How does a nanobody grip a site that mixes greasy side chains, charged groups and exposed backbone? On this Asp23/Gls24 family protein from Streptomycetaceae, all three lie together where a strand runs beside a helix. Every structure and binding verdict here comes from modelling, not measurement.

Target sequence: MIPDRVVARIAARVASTALHRITGPQHPLTDLAAPGAHATAHNGTAQLALSVDLPYPTDITATCRQLQREVTEQVAHLTGLDIGEVMVTVRRLVVAGQPGRVR

Starting nanobody: EVQLVESGGGLVQPGGSLTLSCAASGFTFSRSNMAWYRQAPGKKRELVAYISNTLILIYMDSVKGRFTISRDNAKNSVYLQMNSLRAEDTAVYYCAKGSDGIYILGEEDVAYWGQGTLVTVSS

Predicted complex (target, then binder):
């Protein structure tokens, strides 16, 4: 049985890699703080909660939906768990070369 | 007919908690993006918390860590759990529904409003 904290660490790393891939082409100079993650696993199913920064400007809905799909697929593959829901909280929108902006 | 009916408002002391509920009808709730807005006297109505049909969540800065938005698609309801309430949270709170495919970040993106529920935080 994989501890919830280990599932959360896997989810955070997967989210970081995915978000860099999703947003990097349009925002090559924007550095994002690492995603946060929380996981609750029960009976072979995990619910995930992510907290992320996104670059500005971005299509928030499209970016977060793609992130949810990739995290679901990759965390399921790595942990063997079914992934129920992936909740994404957007912490802030980040503009390259400016102090952090919050949206 | 779209209907949004808020409940759970009331008078509470600073540091207290309230749970707001919004019962929705007249549309496919599970495909809709929902939000809570509030309007204090003499101020513009402002976004408090947003939840998409796919669990993308956004909070205004002043409520992060204190408020939690959630939804229950089986009950066609959206909730706002408000903890550690402050006098500044005194306002009429509105449930809001966006148009399909539109996230609700500005008042102009809201397709339907509830009638509002009053929250008063006073010492």
């Amino acid at each position: 049985m994989i501890p919830d904290r280990v599932v959360a660490r896997i989810a955070a790393r997967v989210a970081s890699t995915a978000l860099h891939r999703i947003t990097g082409p349009q925002h090559p100079l924007t550095d994002l703080a690492a995603p946060g993650a929380h996981a609750t696993a029960h009976n072979g199913t995990a619910q995930l909660a992510l907290s992320v920064d996104l670059p500005y400007p971005t299509d928030i809905t499209a970016t977060c939906r793609q992130l949810q799909r990739e995290v679901t697929e990759q965390v399921a593959h790595l942990t063997g768990l079914d992934i129920g829901e992936v909740m994404v909280t957007v912490r802030r929108l980040v503009v390259a070369g400016q102090p952090g902006r919050v949206r | 007919e779209v209907q949004l009916v808020e409940s759970g408002g009331g008078l509470v002391q600073p540091g207290g908690s309230l749970t707001l509920s919004c019962a929705a009808s007249g549309f496919t709730f599970s495909r809709s993006n929902m939000a809570w807005y509030r309007q204090a006297p003499g101020k513009k109505r402002e976004l408090v918390a947003y939840i998409s049909n796919t669990l993308i969540l956004i909070y205004m800065d002043s409520v992060k860590g204190r408020f939690t938005i959630s939804r229950d698609n089986a009950k066609n309801s959206v909730y706002l759990q408000m903890n550690s309430l402050r006098a500044e949270d005194t306002a009429v709170y509105y449930c809001a529904k966006g148009s399909d495919g539109i996230y609700i970040l500005g008042e102009e993106d809201v397709a339907y409003w509830g009638q509002g529920t009053l929250v008063t935080v006073s010492s």

Numbering is sequential along each chain, not an antibody scheme. Each mutant is compared with the current lead, initially this nanobody, which meets the target mainly through CDR2.

## Positions 58 and 104

Binder I58 rests on target V90, while I104 in CDR3 has no steady contact. Would I58->F + I104->R give me a better binder?

No, it is predicted to be worse. F58 still rests on V90, R104 grazes target Y56, and binder T54 gains a hydrogen bond to target Q68. These contacts don't explain the decline.

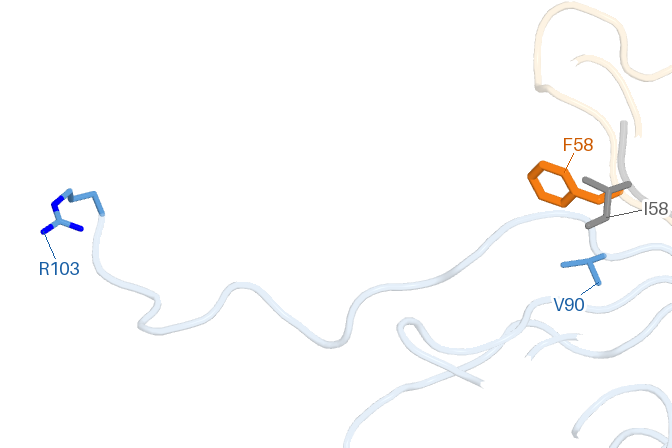
I58->F beside target V90 and R103, with the old side chain gray, the new one orange and target residues blue. Dashes in these pictures mark polar contacts in a single prediction; only those that persist from model to model count as bonds in the text.

## Positions 57 and 103

Binder L57 covers target M87 and T89 and pairs its backbone with V88 and V90, while binder Y103 brushes target T61. What does L57->R + Y103->I do to affinity?

It lowers predicted affinity sharply. No reliable pose emerges. Arginine may suit the strand's largely nonpolar surface poorly, but either mutation could be responsible.

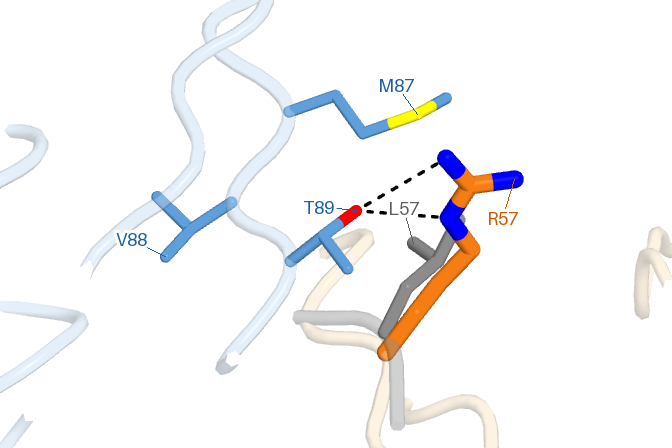
L57->R beside target M87, V88 and T89.

## Position 56

Binder I56 sits against T61 and C64 on the target helix. Is I56->M likely to harm binding?

Yes, the predicted harm is severe. The binder cannot be placed with confidence. Methionine is also hydrophobic, so isoleucine's compact, branched shape may be what matters.

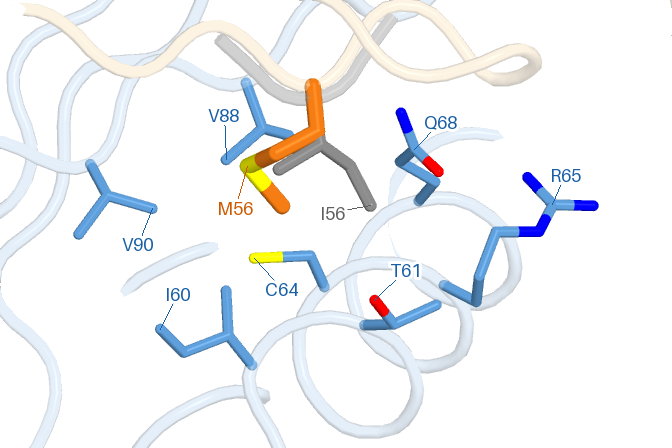
I56->M laid onto the earlier pose, near target T61, C64 and V88.

## Positions 54 and 56

The backbone of binder T54 hydrogen-bonds to target Q68, and I56 touches target T61 and C64. Would T54->Q + I56->L improve the binder?

No, it is predicted to be far worse. The pose is uncertain. Both mutations remove branching next to the backbone, which might unsettle the loop.

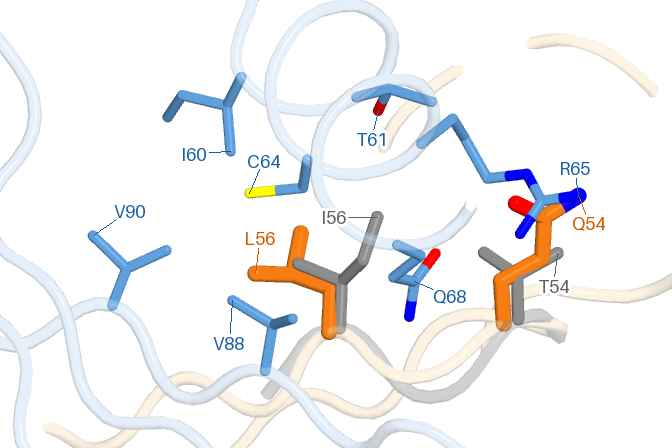
T54->Q + I56->L laid onto the earlier pose, near target T61, C64 and Q68.

## Position 54

Binder T54 holds target Q68 through its backbone. What does T54->L do to affinity?

It lowers predicted affinity. L54 keeps that bond and leans on target R65, but binder I56 loses touch with target T61. The larger side chain may nudge the loop out of place.

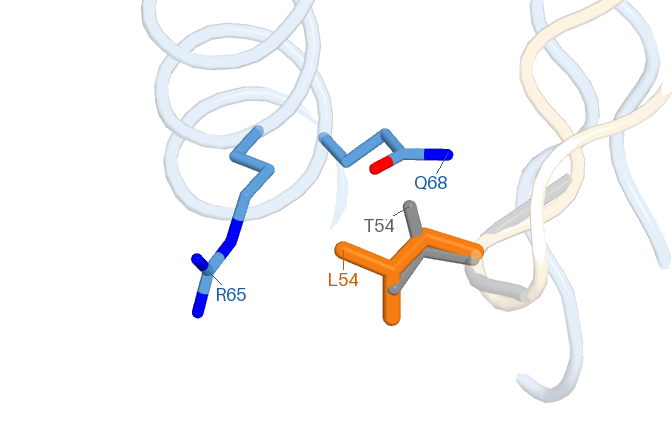
T54->L beside target R65 and Q68.

## Positions 53 and 105

Neither N53 nor L105 of the binder touches the target steadily. Is N53->D + L105->G likely to be harmful?

No, it is predicted to help, and this mutant becomes the current lead. D53 forms a salt bridge with target R65, while G105 makes no steady contact. Binder T54 adds a second hydrogen bond to target Q68, and I56 slips off target T61. The charge pairing is the likeliest cause, though neither mutation is tested alone.

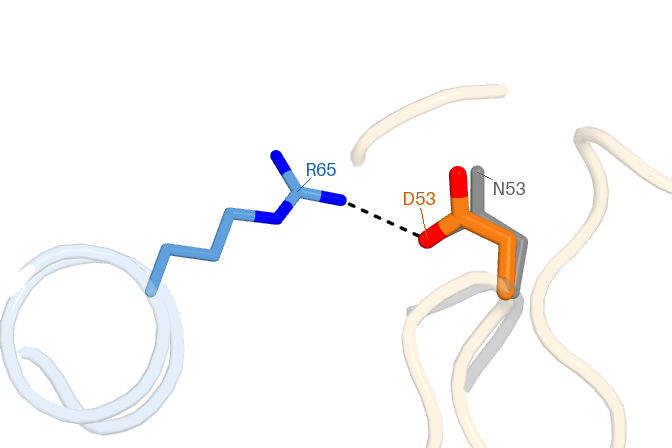
N53->D beside target R65.

## Position 104

Binder I104 has no lasting partner on the target. Would I104->R give me a better binder?

Yes, a better one is predicted, and the mutation is kept. R104 has no lasting partner either, so contacts don't explain the gain. The result points to I58->F as the liability in the first mutant, although the background differs.

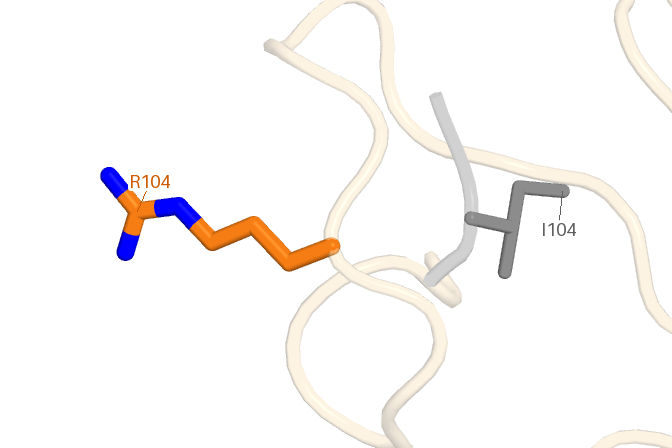
I104->R, with the old binder laid onto the new pose and no target residue near enough to draw.

## Positions 50 and 59

Binder Y50 skims target T61, and binder Y59 lies against target T89. What does Y50->R + Y59->V do to affinity?

It cuts predicted affinity steeply. Neither new residue holds a contact, and binder T54 loses its extra bond to target Q68. Valine is probably too short to reach T89, though R50 may share the blame.

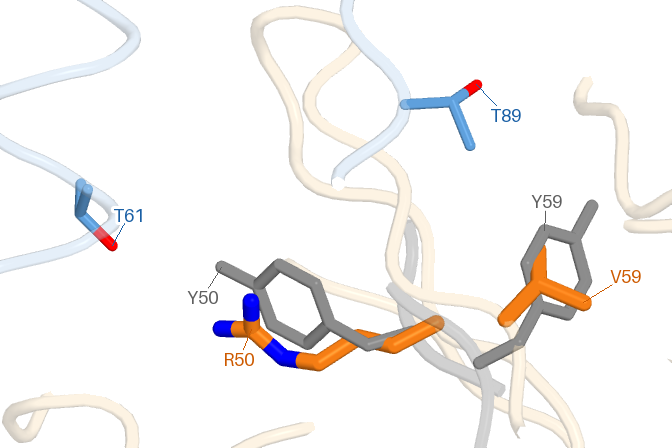
Y50->R + Y59->V beside target T61 and T89.

## Positions 54 and 55

Binder T54 bonds twice to target Q68, while L55 lies on target E85 and M87 and pairs backbones with V88. Is T54->I + L55->P likely to hurt binding?

Yes, a large loss is expected. P55 keeps leucine's contacts, and binder I56 reaches target I60. I54 presses on target R65 and Q68 without hydrogen bonds, and the binder's D53 salt bridge disappears. Losing these polar links plausibly outweighs the added packing, but the two mutations cannot be separated.

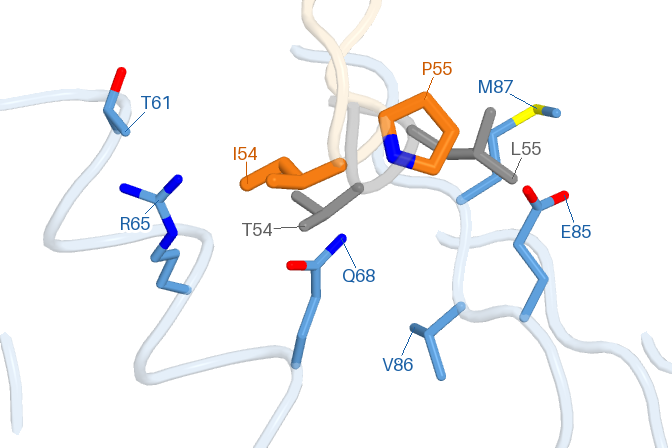
T54->I + L55->P near target R65, Q68, E85 and M87.

## Position 58

Binder I58 nestles against target V90. Would I58->Y make a better binder?

No, a far worse one is predicted. Y58 still meets V90, and binder Y50 gains a hydrogen bond to target T61, so no lost contact accounts for it. Taken with the phenylalanine mutant, this suggests that an aromatic ring fits poorly here.

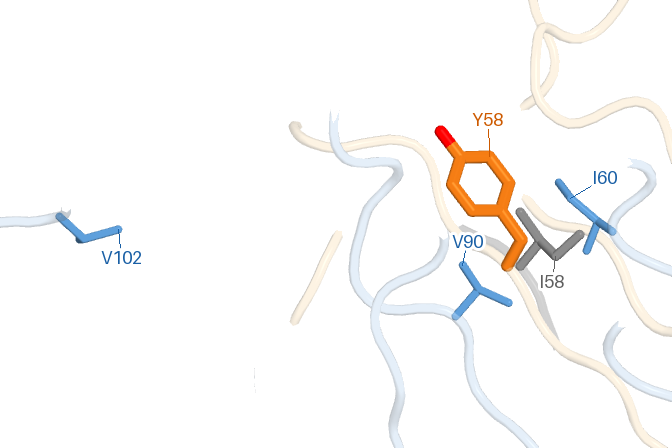
I58->Y near target I60, V90 and V102.

## Position 102

Binder I102 only grazes target D59. What does I102->S do to affinity?

It raises predicted affinity, and the mutation joins the current lead. S102 lightly touches target D59 and T61, and the backbone of binder Y103 now hydrogen-bonds to T61. A small polar residue may let CDR3 settle closer to the helix.

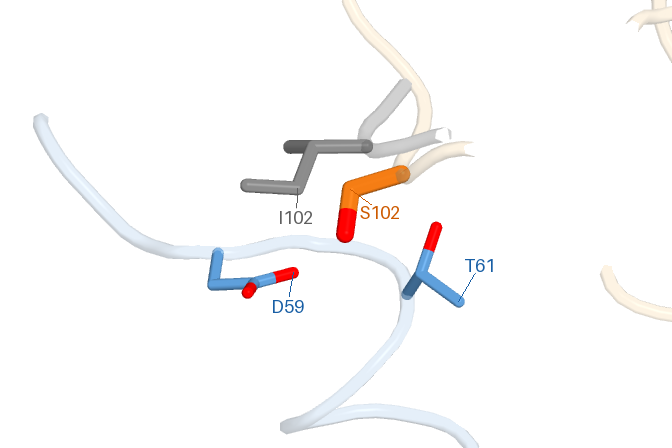
I102->S beside target D59 and T61.

## Position 54 in a new background

Binder T54 now holds target Q68 through both backbone and side chain. Is T54->L likely to be harmful in this setting?

Yes, it is predicted to be very harmful. L54 again leans on target R65 and keeps the backbone bond, but it has no hydroxyl for the second bond. That may be why it costs more than before.

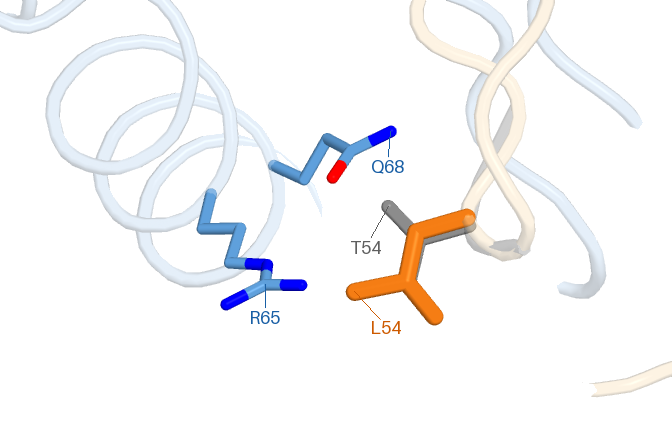
T54->L near target R65 and Q68.

## Positions 55 and 57

Together, binder L55 and L57 cover target E85, M87 and T89 and pair with the backbone of V88 and V90. Would L55->K + L57->D improve on the current lead?

No, predicted binding is far weaker. No trustworthy pose is found. Replacing both leucines with charges probably strips the hydrophobic cover from target M87.

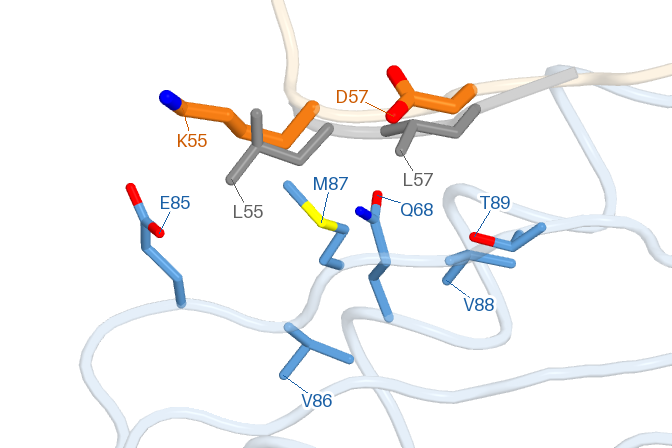
L55->K + L57->D near target E85, M87, V88 and T89.

## Position 56 revisited

Binder I56 now touches only target C64. What does I56->Y do to affinity?

It lowers modelled affinity greatly. The tyrosine contacts target I60, T61 and C64 and hydrogen-bonds to T61, but binder L57 loses target T89. The ring may gain its contacts by prying at the neighbouring strand.

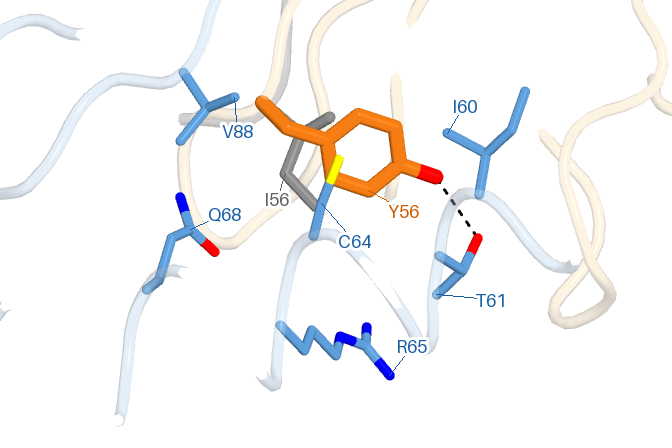
I56->Y near target I60, T61 and C64.

## Position 57

Binder L57 spans target M87 and T89, with backbone bonds to V88 and V90. Is L57->Q likely to damage binding?

Yes, the predicted damage is large. Q57 keeps the backbone bonds and M87 but loses T89. Binder I58 picks up target V102, and binder Y103 bonds to the backbone of target R103. Backbone pairing seems insufficient without a well-fitted nonpolar side chain.

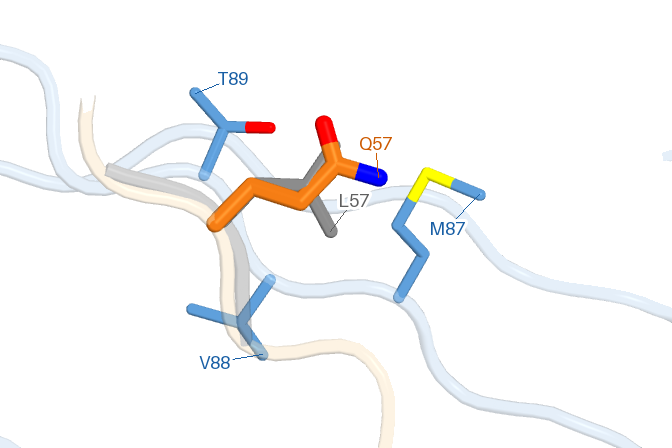
L57->Q beside target M87, V88 and T89.

## Positions 57 and 102

Binder L57 lies across target M87 and T89, while binder S102 brushes target D59 and T61. Would L57->F + S102->F give me a better binder?

No, it is expected to be far worse. F57 keeps leucine's contacts, and F102 meets target I60 through packing and a backbone bond. Binder N33, Y50 and Y103 gain contacts with target R65, T61 and T58, respectively. However, binder Y59 loses target T89, and Y103 loses target I60 and T61. Either ring may be displacing better-fitting neighbours.

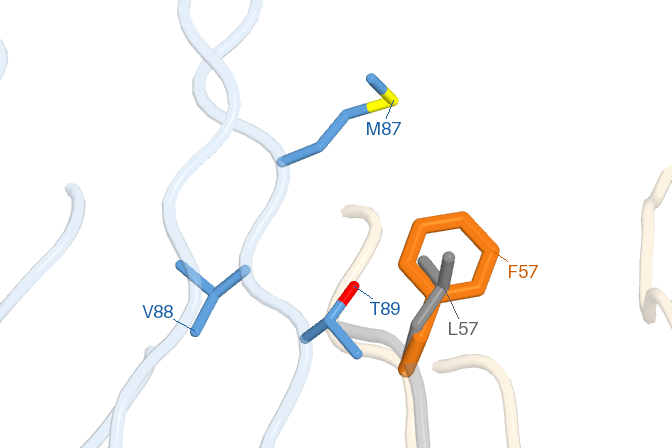
L57->F beside target M87, V88 and T89.

## The resulting design

The best design carries N53->D + I102->S + I104->R + L105->G. It is predicted to bind far better than the starting nanobody, and its interface is modelled with confidence.

Final sequence: EVQLVESGGGLVQPGGSLTLSCAASGFTFSRSNMAWYRQAPGKKRELVAYISDTLILIYMDSVKGRFTISRDNAKNSVYLQMNSLRAEDTAVYYCAKGSDGSYRGGEEDVAYWGQGTLVTVSS

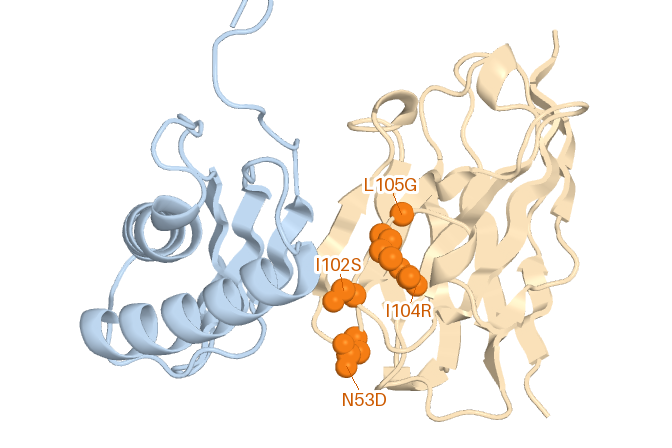
The whole final complex, with the target pale blue, the binder pale orange and side chains that differ from the start as orange spheres.

## What does this target want from a binder?

The predictions favor a CDR2 that pairs backbones with target V88 and V90 and lays aliphatic side chains around them. Binder L55 and L57 cover target M87, I56 meets target C64, and I58 rests on target V90. Binder Y59 adds packing on target T89, and framework K64 bonds to the backbone of target R91.

Along the helix, they favor polar partners: an acidic binder D53 for target R65, and a small hydroxyl-bearing T54 for target Q68. In CDR3, a small S102 appears to help Y103 sit against target I60 and T61, while arginine is preferred to isoleucine at binder position 104 for no visible reason.

They disfavor aromatic rings at binder positions 56 to 58, methionine at 56, charged or polar replacements for the two leucines, and larger side chains at 54, although some of that evidence comes from paired mutations. Extra contacts are a poor guide here, since several mutants add them and are still predicted to bind far worse.